The starting design is a 77-residue helical minibinder with no settled position on its target, a hemerythrin HHE cation binding domain-containing protein from Syntrophus. All structures and binding effects described here are a prediction model's presumably sensible guesses, and none has been measured.

Target sequence: MELKVPQTLRFEHLELREQLYALTKEDNDLGAAARAVMELFYMHAIKEEERVLPALQVLPQLAEGQIADSMKSLEDIAADLKGGLYEELFEDHRTLVTALREISKAALVLGRKGEVKFVDRFILHAQMEEEILYPAAKVAAEYFLLLMQCKEREG

Starting binder sequence: RRKMTRTEYALKKIFGFDDEFIERLREALKNPGSEEAEEILREIIRELLKIVLEALGEEVPEELEEDFEEFLERLKQ

Modelled complex:
Amino acid sequence: MELKVPQTLRFEHLELREQLYALTKEDNDLGAAARAVMELFYMHAIKEEERVLPALQVLPQLAEGQIADSMKSLEDIAADLKGGLYEELFEDHRTLVTALREISKAALVLGRKGEVKFVDRFILHAQMEEEILYPAAKVAAEYFLLLMQCKEREG
Amino acid sequence: RRKMTRTEYALKKIFGFDDEFIERLREALKNPGSEEAEEILREIIRELLKIVLEALGEEVPEELEEDFEEFLERLKQ
């Protein structure tokens, strides 16, 4: 089964990025706030897509007990999450949420309710990552290491 | 003595596994090459996949739903 989870996450990142990008072009307080968020979000999204997402990508294979070359990165991901990446991602989100709320403030002054809803969606996306995706990636990477350890002891 | 690892905490708090399951996991991992340990680990991963799919708004395949219900029944036994 080809995994759709990483494609769905990348699609949400693309949609959020595109809507944010459109706002960055405005010559007003809303545009200024959007540019600040874009600067923070760009590097944060790269971290997630490179250092977290691969663990979610292999969940179907792990669920079937499969070990494949695509899973080589899970050792690095587990080490990264244990070594401070987990806390770094949460800190990124606190910084992002603060910046996102400046978009909402500017949007409210301008009567732009759609942009307030966009900020709410963005914050909900970040919350879903913290509550589900990051813990799932951590569990997947750590259980991959345990599964590999079990296979080596049998051999 | 019975300190919970961060992974065990996530399993319980985020993914809804109870204390009895965590103890069964700990016991199974004392024999890490056993079929029971591998089965429990795969069951955990299947539940994670289901919850991740639901969080992303994707359809959960019926195969995962059947496995989840069987998993819950085993936990009750």

Each variant makes one substitution in the template, meaning the best design so far, and is compared with it. The starting design is the first template.

What does methionine in place of Ile44, in the binder's third helix, do? It is predicted to be tolerated, with no real gain. A branched hydrophobic side chain becomes a flexible one, but neither version is placed reliably enough to assign contacts.

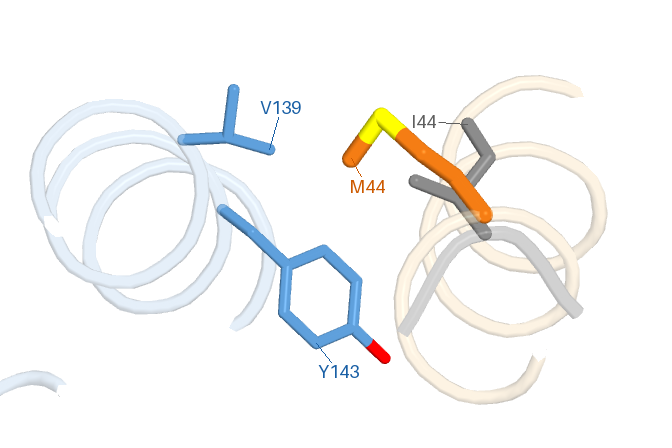
Methionine (orange) in place of binder Ile44 (gray), with target Val139 and Tyr143 (blue). These views use one predicted model apiece and draw its polar contacts as dashes; the discussion ignores those that don't recur across predictions.

How does leucine in place of Glu58, in a binder loop, fare? It comes out level in the prediction. Trading a negative charge for a nonpolar group leaves the binder's position as uncertain as before.

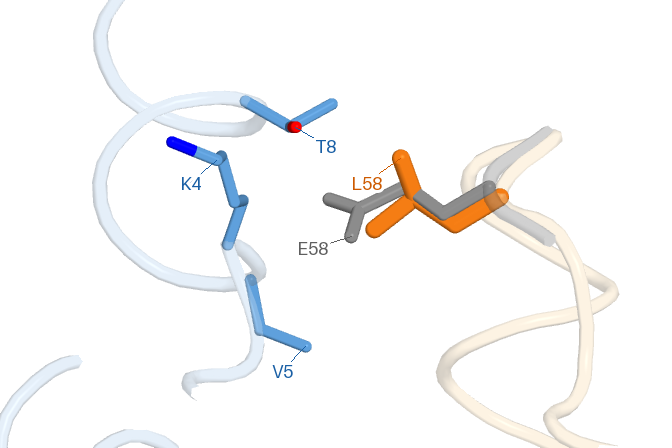
Leucine in place of binder Glu58, with target Lys4, Val5 and Thr8.

What about valine in place of Leu53, in the binder's third helix? Predicted binding is about the same. The valine rests against target Leu3, whereas the leucine has no dependable placement, but that contact brings no clear advantage and the template stays.

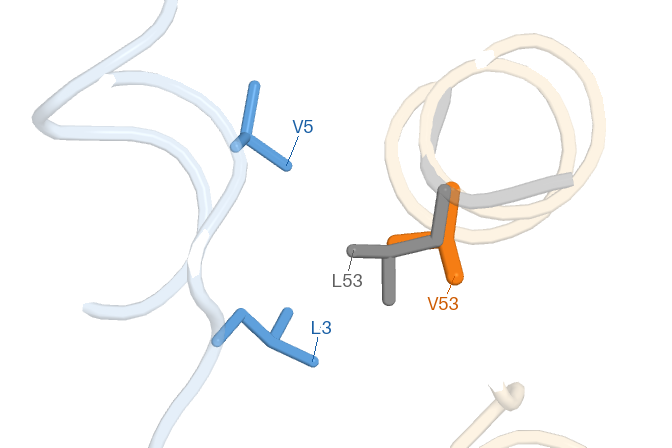
Valine in place of binder Leu53, with target Leu3 and Val5.

Does phenylalanine in place of Leu11, in the binder's first helix, make a difference? The variant matches the template in silico. With either the aliphatic side chain or the larger aromatic ring, the binder finds no definite seat.

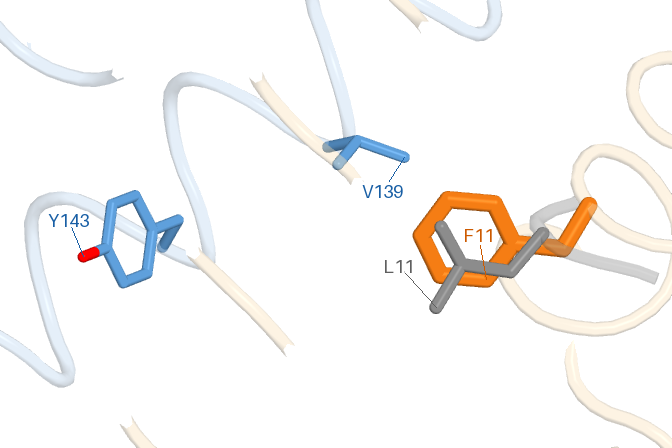
Phenylalanine in place of binder Leu11, with target Val139 and Tyr143.

What happens with lysine in place of Leu48, in the binder's third helix? Predicted binding is weaker. A charge may be unwelcome on a hydrophobic face of the helix, although neither design offers trustworthy contacts to confirm this.

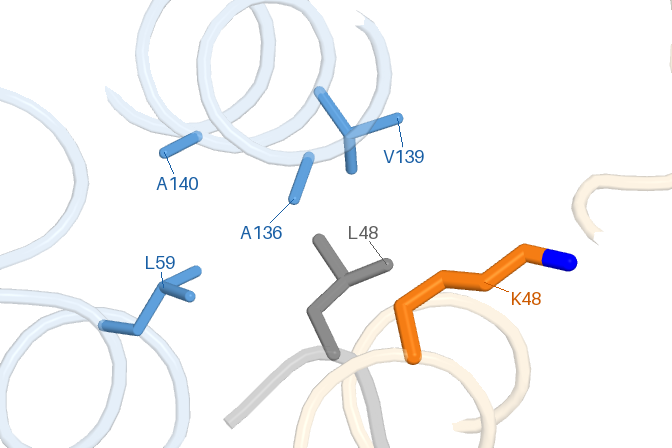
Lysine in place of binder Leu48, with target Leu59, Ala136, Val139 and Ala140.

How does the binder respond to methionine in place of Glu38, in its third helix? The substitution is predicted to be tolerated, without benefit. The interface is undefined with or without the acidic group, so the glutamate stays.

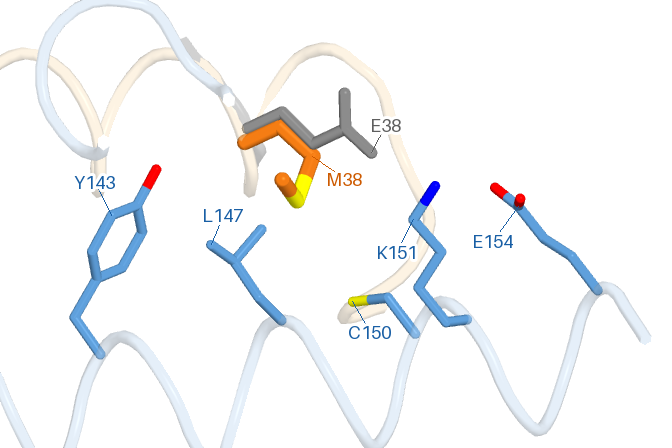
Methionine in place of binder Glu38, with target Tyr143, Leu147, Cys150, Lys151 and Glu154.

And isoleucine in place of Leu25, in the binder's second helix? The prediction is essentially unchanged. Moving the branch point preserves size and hydrophobicity, and the docking remains unresolved.

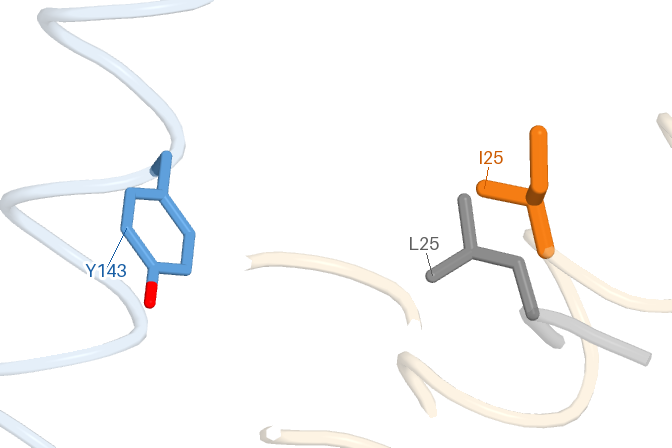
Isoleucine in place of binder Leu25, with target Tyr143.

What is the effect of tryptophan in place of Val52, in the binder's third helix? The variant underperforms in silico. The much larger ring may be hard to accommodate, but there are no reliable contacts, before or after, to explain the result.

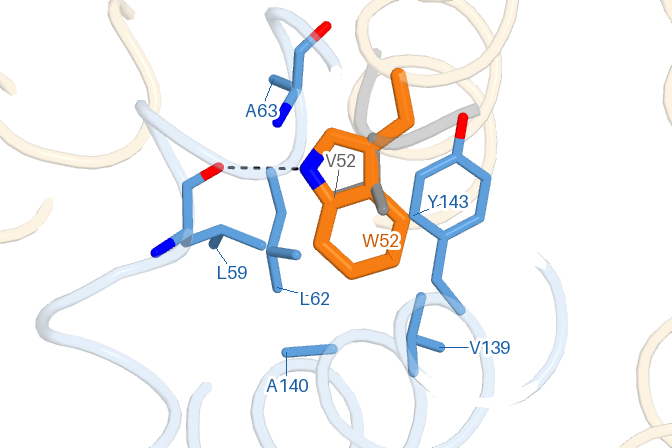
Tryptophan in place of binder Val52, with the old binder laid onto the new pose and target Leu59, Leu62, Ala63, Val139, Ala140 and Tyr143 drawn.

What does tryptophan in place of Leu49, in the same binder helix, do? It is predicted to be advantageous. The previously unplaced binder now has a defined position, with the tryptophan lying against target Leu59 and Pro60. Its broad indole ring plausibly covers this nonpolar patch well enough to anchor the helix. This variant becomes the template, carrying Trp49 forward.

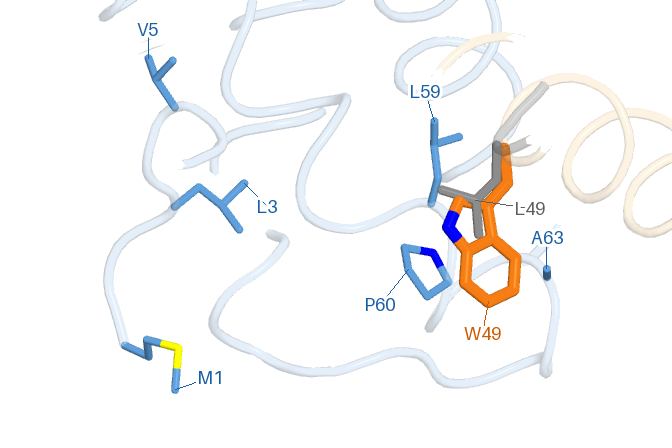
Tryptophan in place of binder Leu49, with target residues including Leu3, Leu59, Pro60 and Ala63.

How does tryptophan in place of Leu25, in the binder's second helix, compare? It comes out far behind in the prediction. The leucine only grazes target Tyr143, and with tryptophan the binder loses its defined position. This site may mainly support the binder's own fold, where a similarly sized isoleucine could fit but a bulky ring might not.

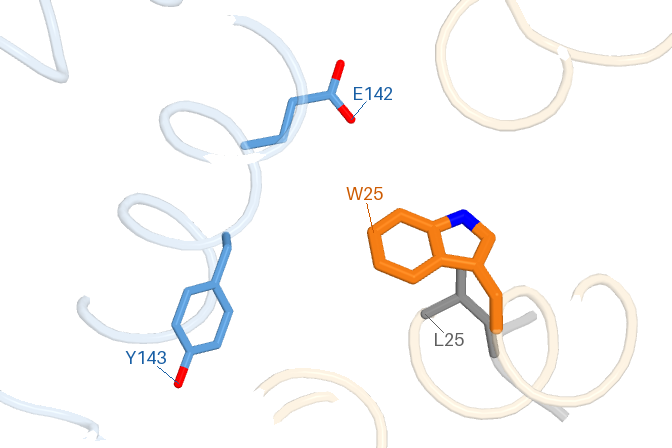
Tryptophan in place of binder Leu25, with target Glu142 and Tyr143.

What follows from arginine in place of Leu41, in the binder's third helix? The variant is predicted to bind far more weakly. The leucine nestles among target Tyr143, Leu146 and Leu147, while the arginine variant has no dependable placement. A charged group is probably costly to bury in this hydrophobic cluster.

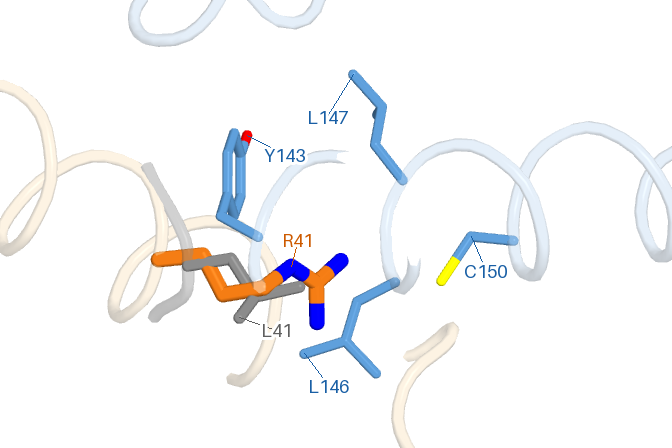
Arginine in place of binder Leu41, with target Tyr143, Leu146, Leu147 and Cys150.

What about valine in place of Leu56, toward the end of the binder's third helix? Predicted binding is weaker. Leucine contacts target Leu9 and Leu133, whereas valine contacts target Thr8 and Leu9 and seems too short to reach Leu133. Elsewhere, binder Thr7 gains contact with target Val139, but binder Arg42 loses its hydrogen bond to the backbone of target Ala63 and its contact with target Glu64, ending up near the like charge of target Lys151. Both local and distant changes may contribute.

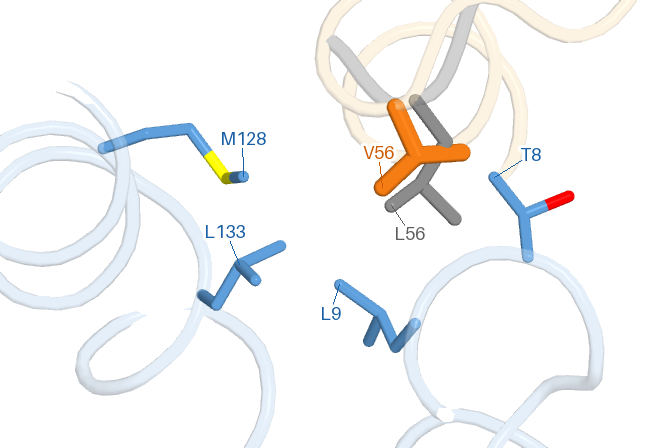
Valine in place of binder Leu56, with target Thr8, Leu9, Met128 and Leu133.

How does asparagine in place of Ile14, in the binder's first helix, fare? It outperforms the template in silico. Isoleucine simply leans on target Glu131 and Pro135. Asparagine keeps the proline contact and forms a hydrogen bond to the backbone of Glu131, while neighbouring binder Phe15 gains contact with target Ile132. A small amide appears to suit a spot where the target's backbone offers a polar partner. Asn14 joins Trp49 in the template.

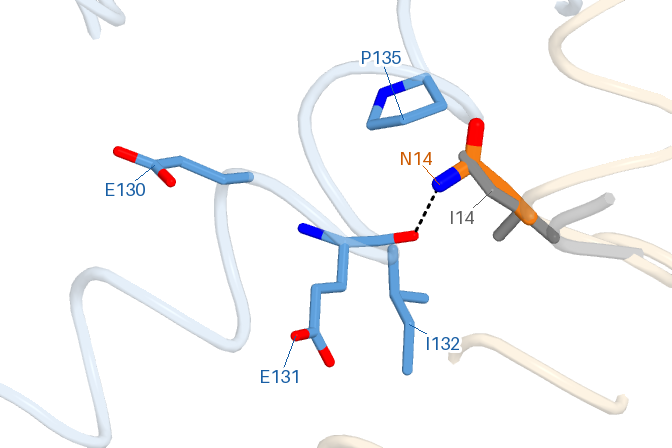
Asparagine in place of binder Ile14, with target Glu130, Glu131, Ile132 and Pro135.

With Asn14 in the binder, what does arginine in place of Leu41 do? It is predicted to be damaging. The binder keeps a defined position this time, but arginine touches only target Tyr143, giving up Leu146 and Leu147. The salt bridge from binder Arg6 to target Glu87 also disappears. Binder Pro32 replaces binder Glu38 against target Cys150, and binder Ile51 meets target Ile132, without making up the loss. Both arginine variants suggest that position 41 needs a hydrophobic side chain.

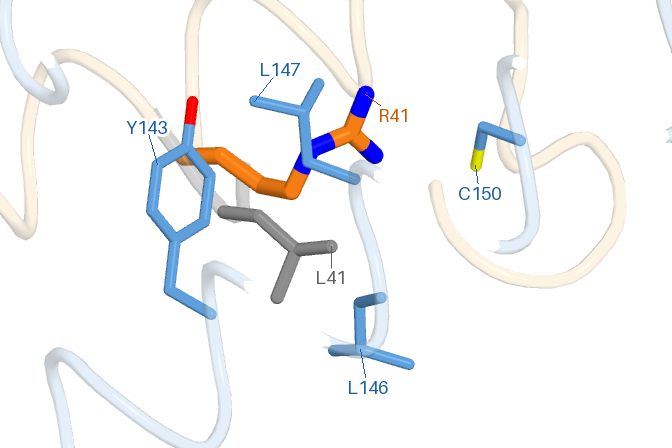
Arginine in place of Leu41 in the Asn14 binder, with target Tyr143, Leu146, Leu147 and Cys150.

What is the effect of phenylalanine in place of Leu29, in the binder's second helix? The variant comes out behind in the prediction. Both side chains touch target Leu146, and binder Leu25 even gains contact with target Tyr143. The contacts do not explain the decline, though the rigid ring may fit less comfortably.

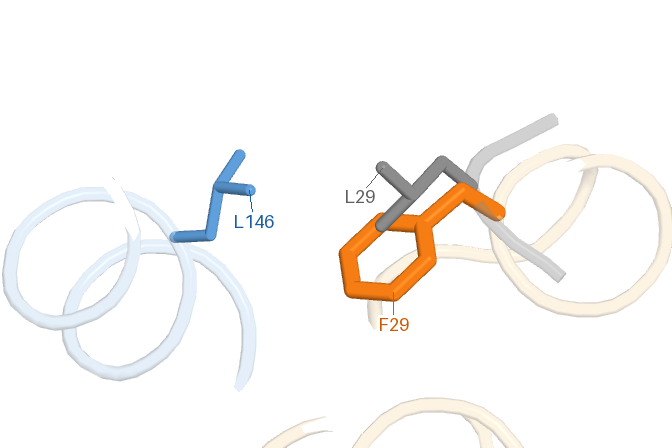
Phenylalanine in place of binder Leu29, with target Leu146.

What happens with leucine in place of Trp49, restoring the binder's original residue? The variant is predicted to bind more weakly. Leucine retains target Leu59 and Pro60 and adds Leu3. Binder Ile51 reaches target Ile132 as binder Phe15 loses it, and binder Val52 and Leu56 meet target Val5. The comparison favors tryptophan in both directions, suggesting that how fully a side chain covers this patch matters more than how many neighbours it touches.

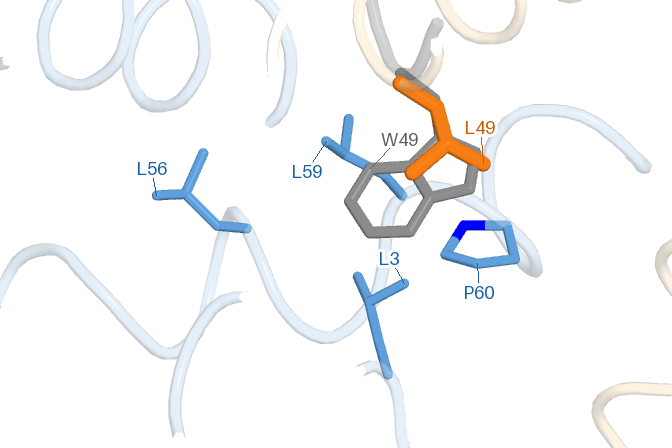
Leucine in place of binder Trp49, with target Leu3, Leu56, Leu59 and Pro60.

How does the binder respond to leucine in place of Ala55, in its third helix? Predicted binding is much weaker. Alanine already sits against target Met128 and Ile132, and leucine extends to Leu133 as well. Binder Ile51 gains target Ile132, but at the helix's other end binder Glu38 loses target Cys150. The extra bulk may wedge into a close fit and shift the whole helix.

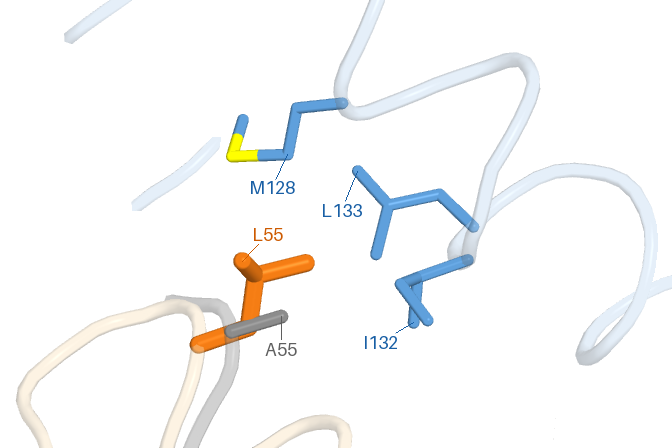
Leucine in place of binder Ala55, with target Met128, Ile132 and Leu133.

What does asparagine in place of Glu65, in a binder loop, do? It comes out far ahead in the prediction. Neither residue makes a lasting contact with the target, although binder Arg42 now also rests against target Ala63, and binder Leu48 against target Ala136. Those additions hardly explain so large a gain. Removing a charge from this acidic stretch, or changing the loop's preferred shape, may help seat the third helix indirectly. The template now carries Asn14, Trp49 and Asn65.

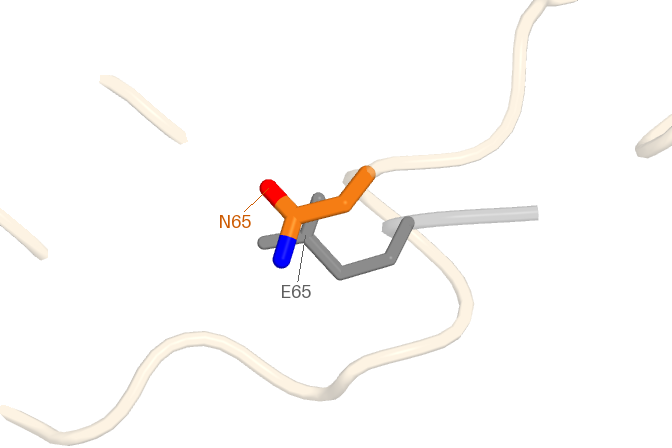
Asparagine in place of binder Glu65, with no target residue near enough to be drawn.

On this template, how does leucine in place of Glu58, in the binder's loop, fare? It underperforms in silico. Glutamate's hydrogen bond to target Thr8 gives way to contacts with target Lys4 and Val5. Binder Val52 and Leu56 also meet target Val5, and binder Ile45 gains target Ala140, but binder Leu48 and Leu56 lose target Ala136 and Leu133, respectively. The hydrogen bond probably matters once the binder is seated, which would explain why the same substitution is neutral in the starting design.

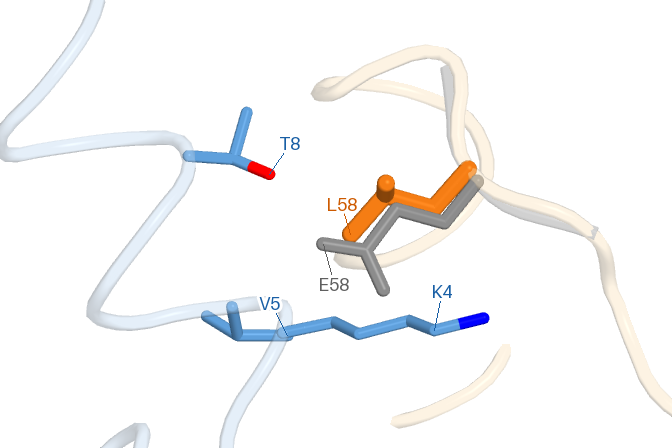
Leucine in place of Glu58 in the Asn65 binder, with target Lys4, Val5 and Thr8.

The best design overall has asparagine in place of Ile14, tryptophan in place of Leu49 and asparagine in place of Glu65. It far outperforms the starting design in silico, and its interface is predicted with confidence.

Final binder sequence: RRKMTRTEYALKKNFGFDDEFIERLREALKNPGSEEAEEILREIIRELWKIVLEALGEEVPEELNEDFEEFLERLKQ

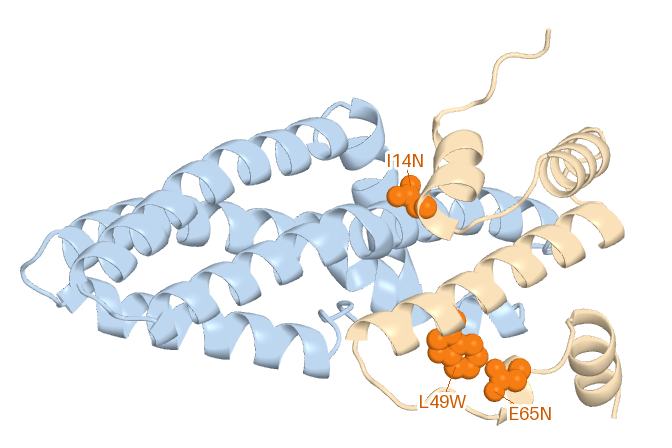
The whole final complex, with the target pale blue, the binder pale orange and the side chains that differ from the start as orange spheres.

The predictions favor a binder that lays a hydrophobic helix face across the target's helices. Along the binder's third helix, Leu41 meets target Tyr143, Leu146 and Leu147, and Trp49 covers target Leu59 and Pro60. Binder Ile44, Ile45, Leu48 and Val52 fill in against a surface that includes target Leu59, Leu133, Ala136, Val139 and Tyr143. Size appears to matter: a broad aromatic is favored at binder position 49, a small residue at 55 against target Met128 and Ile132, and leucine's reach at 56 toward target Leu133. Binder Leu11, Phe15 and Leu29 extend the nonpolar face.

Around that face, the predictions favor polar side chains with specific partners, notably binder Asn14 with the backbone of target Glu131 and binder Glu58 with target Thr8. The modelled complex also has salt bridges from binder Arg6 and Glu38 to target Glu87 and Lys151, and hydrogen bonds from binder Thr7 and Arg42 to target Glu142 and the Ala63 backbone, respectively. Away from the interface, asparagine is preferred to glutamate at binder position 65, for reasons that remain uncertain. The binder changes to avoid, as far as the predictions go, are a positive charge at 41 or 48, extra bulk at 25, 29, 52 or 55, a smaller side chain at 49 or 56, and loss of the hydrogen bond at 58.